# Editing a minibinder against TusD

The target is the sulfurtransferase complex subunit TusD from Pseudomonadota.

Target sequence: MKYSIVINHSANQSDSPSTALAFAKELIHQKHQIYRVFLYQQAVELANEYQQLATDEEDISTQWRLFSEEHNLDVVVCIAAALRRGVVDKNEAERYTKNGNNCTEHFELAGLGQLIDAVVQSDRVISF

Starting binder sequence: NNIYEAFQMALSILPEEFKLSEESVKKLADRADEAIEEIEEIESDDEKILELIEVIDEMEEELMNN

Co-folded model of the target and the binder:
């Protein structure tokens, strides 16, 4: 089956990002397809490469990046939520004259139209 | 999955993310109703989807720039 995954909580708020990753890994193990992973609200913080954790802390953002790269997943970050929370890619940094960019390179800043597309194209949409 | 439900799901994010006033929410709802009426004249489901994607992206862009 074709799934899309929606995440709207940060790793600092809840286990939702970790639970979603475990679910995504099981989908791949069961030979299902992941059409899109959509991050909005607080979950856009998963895309912030400037985060620094203690060395003994679990880094769920890095785990999501590595998993998505391994399986070439389409990970979309809600652009409105990202910009409001200081997550920018190269294009948006240039557009708004920022001195740098911090968005995970494999992830894409895009609009809510990508959520519409994901819901329409998927057999199931699971929110965490 | 239903295109109208997908559009409503995406639309519901805007007031929460931008903390819109009741008046602004009503304006978005009116624009959404117009878009739904207009796509009913479109025969192709693919074209309906593209139109609603454009509408939601334009709404989001306008809110970000204002």
């Amino acid at each position: 089956m074709k799934y899309s995954i929606v995440i709207n909580h940060s790793a600092n708020q809840s286990d939702s990002p970790s639970t979603a990753l475990a679910f995504a890994k099981e989908l791949i193990h069961q030979k299902h397809q992941i059409y899109r992973v959509f991050l909005y609200q607080q979950a856009v913080e998963l895309a912030n490469e400037y985060q620094q954790l203690a060395t003994d802390e679990e880094d769920i953002s890095t785990q999501w990046r590595l998993f998505s790269e391994e399986h070439n997943l389409d990970v979309v970050v809600c652009i409105a939520a990202a910009l409001r929370r200081g997550v920018v890619d190269k294009n948006e940094a240039e557009r708004y004259t920022k001195n740098g960019n911090n968005c995970t390179e494999h992830f894409e800043l895009a609009g809510l139209g990508q959520l519409i597309d994901a819901v329409v194209q998927s057999d199931r949409v699971i929110s965490f | 999955n239903n295109i109208y439900e997908a559009f409503q799901m995406a639309l519901s994010i805007l007031p929460e993310e931008f903390k819109l006033s009741e008046e602004s929410v009503k304006k978005l709802a009116d624009r959404a109703d117009e878009a739904i009426e207009e796509i009913e004249e479109i025969e192709s489901d693919d074209e309906k989807i593209l139109e609603l994607i454009e509408v939601i992206d334009e709404m989001e862009e306008e809110l970000m720039n204002n």

All structures and outcomes here are computed by a prediction model, and real binding may differ.

## A10S + I56Y

What do A10S + I56Y do to the starting binder?

They are predicted to destabilize the complex greatly, so the starting design remains the template, the best so far. Binder A10 and I56 both touch target I116, and I56 also meets L112. The variant has no reliable placement, perhaps because polar serine and bulky tyrosine fit this hydrophobic patch poorly.

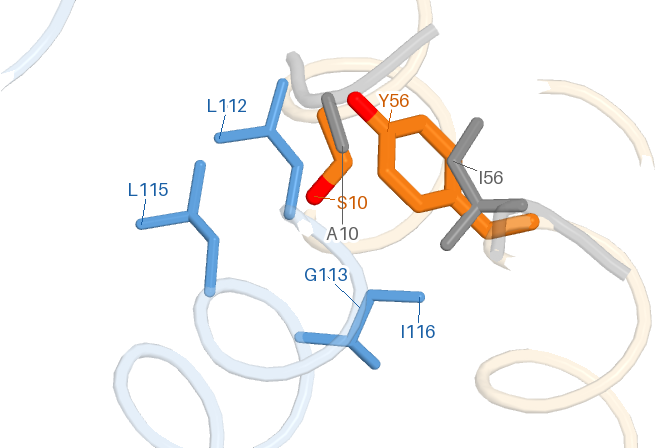
A10S + I56Y near target L112 and I116, with old side chains gray, new ones orange and target residues blue. Throughout, dashed lines are the polar contacts of just the one model drawn; the text counts only contacts that most of the models share.

## D57T + E61D

How does D57T + E61D compare?

The modelled interaction gets weaker, and the template stays. Binder D57 hydrogen-bonds to the backbone of target L112 and G113, while E61 forms a salt bridge with target R95. Neither replacement keeps a lasting contact: threonine lacks the carboxylate, and aspartate may be too short. Binder E17, I53 and E60 also lose some packing.

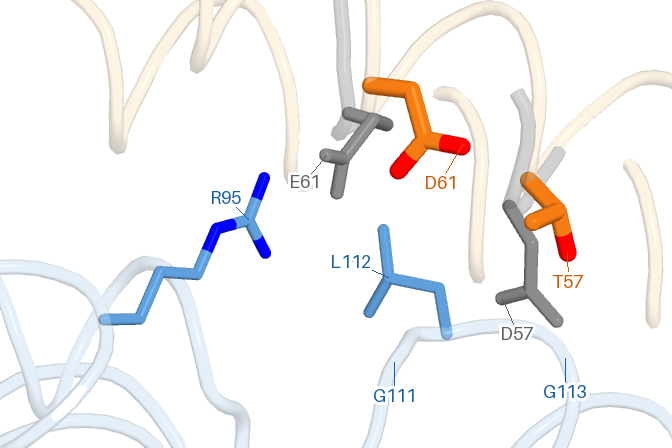
D57T + E61D beside target R95, L112 and G113.

## N1F + F18Y

What happens with N1F + F18Y?

This variant is predicted to bind far worse and is dropped. Binder N1 hydrogen-bonds to the backbone of target V119 and S122, and F18 rests against target A80. The model cannot place the variant confidently. Phenylalanine has no side-chain hydrogen-bonding group, and tyrosine's hydroxyl may be awkward near A80.

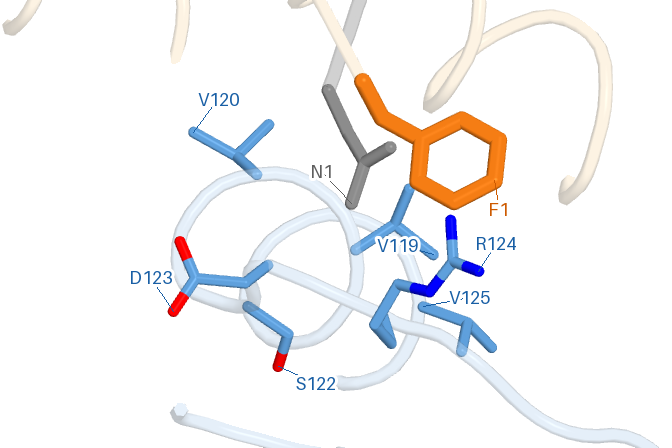
N1F near target V119 and S122.

## M9F + I49T

Where does M9F + I49T land?

It comes out ahead in the prediction and becomes the template. Binder position 9 still touches target L115, and position 49 still touches V120. Binder F7 gains contact with target I116, while N1 loses its packing against V119. The aromatic ring may cover L115 better, but neither edit is tested alone.

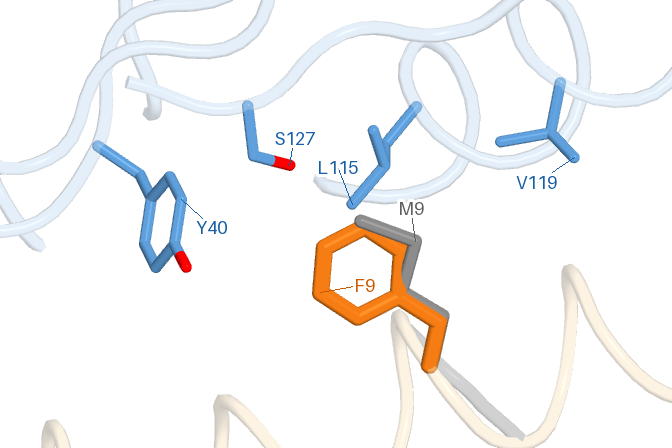
M9F beside target Y40, L115 and V119.

## A10L + D57A

How does the template respond to A10L + D57A?

The variant is predicted to bind much more weakly and is set aside, with no dependable arrangement on the target. Leucine may crowd target I116 where binder A10 fits, and alanine cannot make D57's hydrogen bonds to the target backbone.

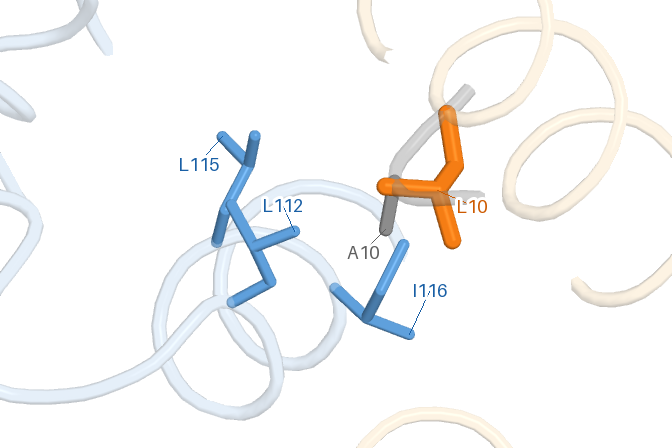
A10L near target L112, L115 and I116.

## F9M + E60A

What follows from F9M + E60A?

The pair falls far behind in the prediction, with uncertain docking, and is discarded. Binder E60 lies against target A80, G111 and L112 and hydrogen-bonds to the backbone of A80 and L112. Methionine at 9 already touched target L115 in the starting design, so losing the glutamate is the likelier cause.

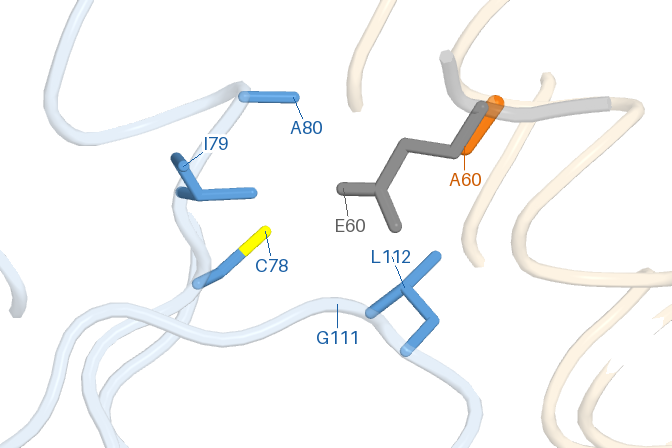
E60A beside target A80, G111 and L112.

## F7L + I53L

What is the effect of F7L + I53L?

The modelled interaction gets much weaker, leaving the template unchanged. Binder F7 touches target I116, and I53 lies across G113, I116 and D117. Both replacements remain hydrophobic, yet no clear binding arrangement emerges. Shape may matter, though the contacts do not settle why.

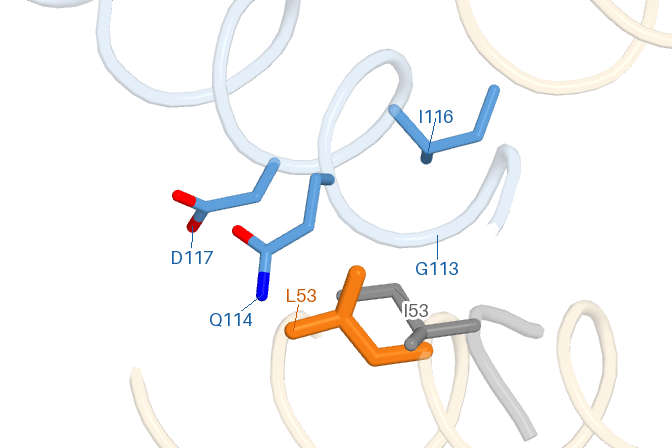
I53L near target G113, I116 and D117.

## F9M + I53Y

How does F9M + I53Y fare?

It is predicted to destabilize the complex severely and is not kept. The model finds no convincing fit. Binder position 9 gives up its ring beside target L115, while tyrosine at 53 may be too broad for the space over target G113.

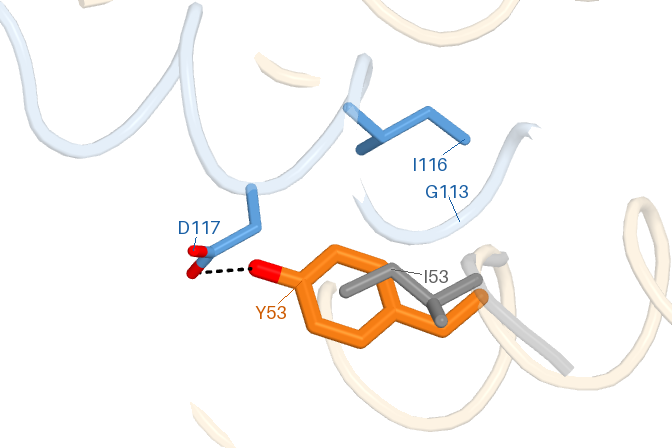
I53Y beside target G113, I116 and D117.

## F9L + T49R

What comes of F9L + T49R?

Predicted binding is far worse, so the template holds. Binder L9 still touches target L115, and R49 keeps the contact with target V120 while adding a salt bridge to D117. These contacts do not explain the decline, and an extra charge pair evidently guarantees no gain.

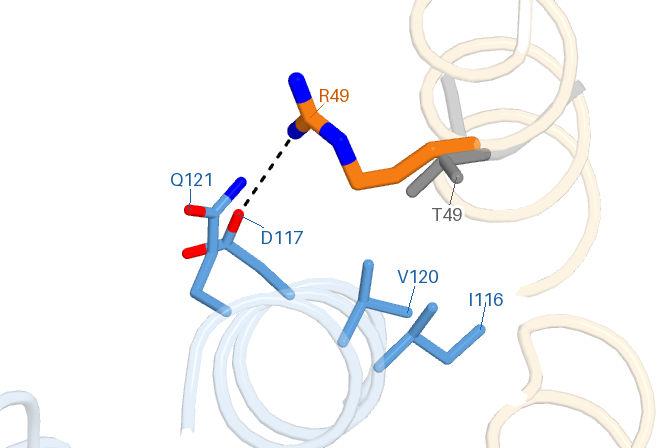
T49R near target D117 and V120.

## N2D + A6Q

What does the model make of N2D + A6Q?

It predicts much weaker binding, and neither edit is retained. Binder N2 has no persistent target contact, whereas A6 sits against target I116 and V119. The variant lacks a reliable position, plausibly because glutamine is too long and polar for that spot.

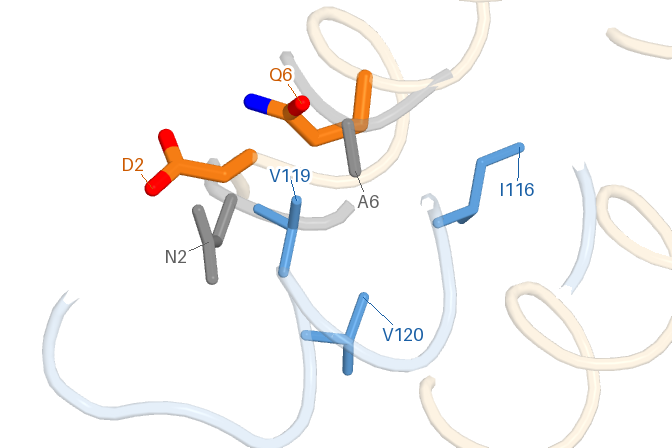
N2D + A6Q with target I116, V119 and V120.

## E16N + E17R

What changes with E16N + E17R?

The complex is predicted to be far less stable, and the template remains. Binder E16 hydrogen-bonds to target Q41, and E17 forms salt bridges with target R84 and R85. Docking becomes uncertain. Arginine probably turns attraction into repulsion, and asparagine may fall short of Q41.

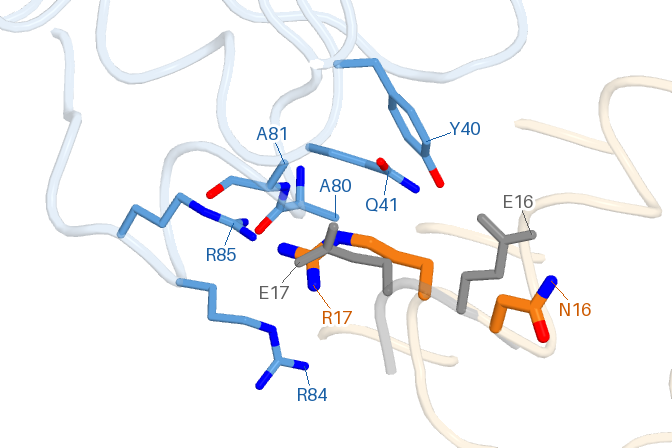
E16N + E17R near target Q41, R84 and R85.

## A6I + I56P

How does A6I + I56P turn out?

It comes out far behind in the prediction, without a trustworthy placement, and is dropped. Isoleucine may overfill binder A6's space against target I116 and V119. Proline could distort the binder's third helix, where I56 meets target L112 and I116.

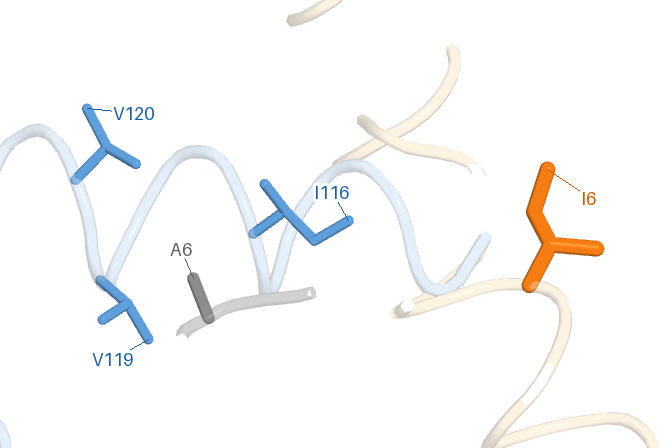
A6I near target I116 and V119, with the variant overlaid on the earlier design's pose.

## F9Q + E17K

What results from F9Q + E17K?

The modelled interaction weakens sharply, and the template is kept. No firm docking is found. Glutamine puts a polar group where binder F9 meets target L115. Lysine, like arginine before it, brings positive charge toward target R84 and R85, which probably repel it.

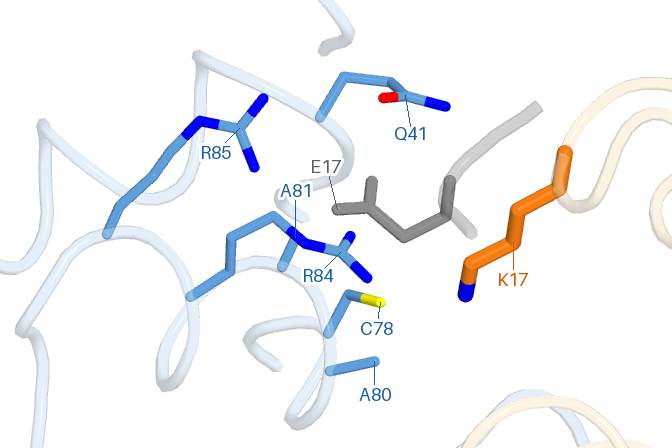
E17K beside target A81, R84 and R85.

## N1Q + I53M

How does N1Q + I53M affect the complex?

The variant is predicted to bind more tightly and becomes the template. Binder N1 had no stable contact in the outgoing template, but Q1 touches target V119 and forms a backbone-to-backbone hydrogen bond with it. Binder M53 keeps isoleucine's contacts with target G113, I116 and D117, and its flexible chain may settle there more easily. Either edit could supply the gain.

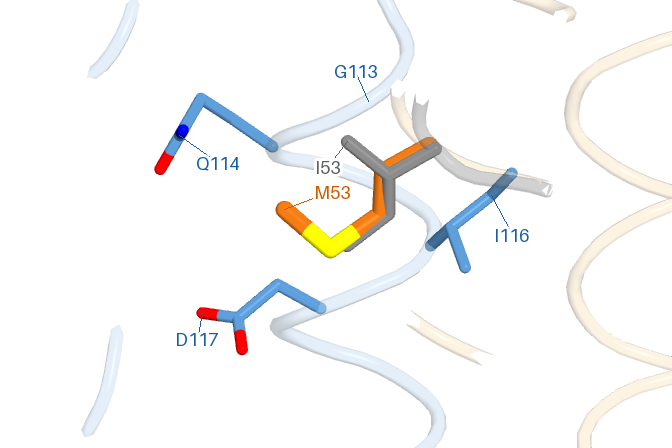
I53M near target G113, I116 and D117.

## I3M + A10L

What do I3M + A10L bring?

They are predicted to make binding much worse and are discarded. Binder I3 touches target V120, and A10 touches I116. As with the earlier A10L variant, placement is unreliable. That suggests little room at 10, although the edit is never isolated.

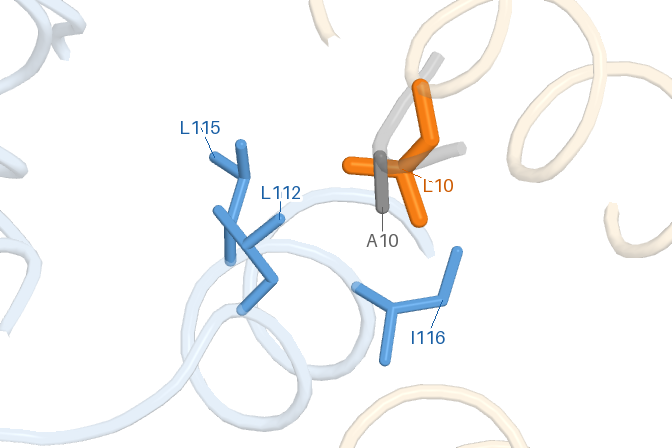
A10L beside target L112, L115 and I116.

## I13V + D46E

Where does I13V + D46E leave the design?

The variant trails far behind in the prediction, so the template stands. Binder V13 still touches target Y40 and L112, and position 46 has no lasting target contact with either side chain. Binder F7 loses target I116, however, and F18 loses target R84. The smaller valine may shift how the first helix sits.

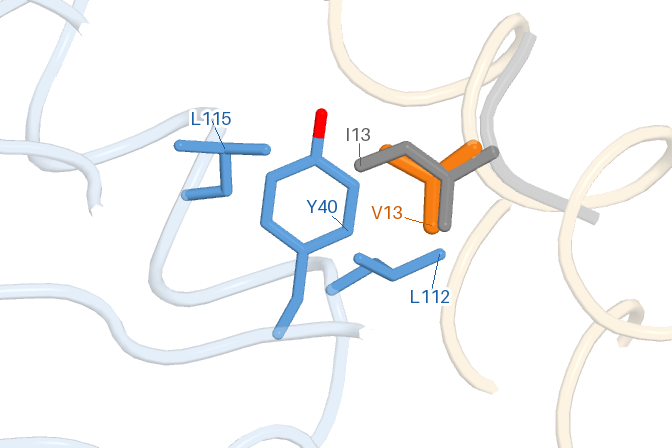
I13V near target Y40, L112 and L115.

## What the predictions favor against TusD

Which design is best overall?

It carries N1Q + M9F + I49T + I53M, has a confidently modelled interface and is predicted to bind far better than the start.

Final binder sequence: QNIYEAFQFALSILPEEFKLSEESVKKLADRADEAIEEIEEIESDDEKTLELMEVIDEMEEELMNN

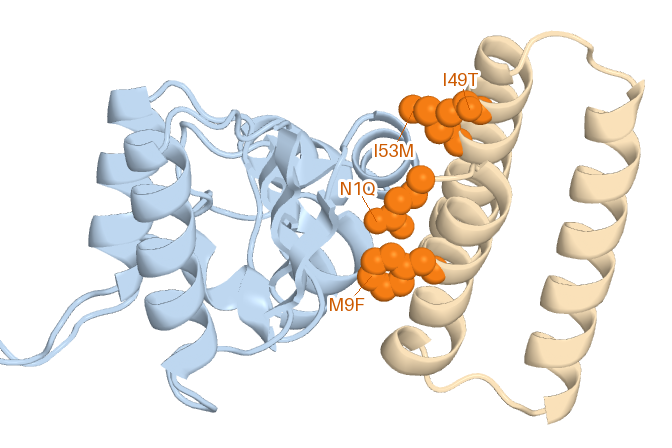
The whole final complex, with the target pale blue, the binder pale orange and side chains that differ from the start as orange spheres.

What does this target want from a binder?

The predictions favor close hydrophobic packing along target L112, L115, I116, V119 and V120. On the binder, that means small alanines at 6 and 10, with larger nonpolar side chains at I3, F7, F9, I13, L14, M53 and I56. Binder Q1 and T49 suit the V119 and V120 end, while F18 and M64 cover target A80.

Around this patch, the predictions favor acidic binder residues: E16 for target Q41, E17 for R84 and R85, E61 for R95, and D57 and E60 for the backbone around L112.

They disfavor enlarging binder positions 6 or 10, putting positive charge at 17, removing the carboxylates at 57 or 60, and introducing proline into the third helix. Because every variant pairs its edits, these preferences for individual positions remain inferences.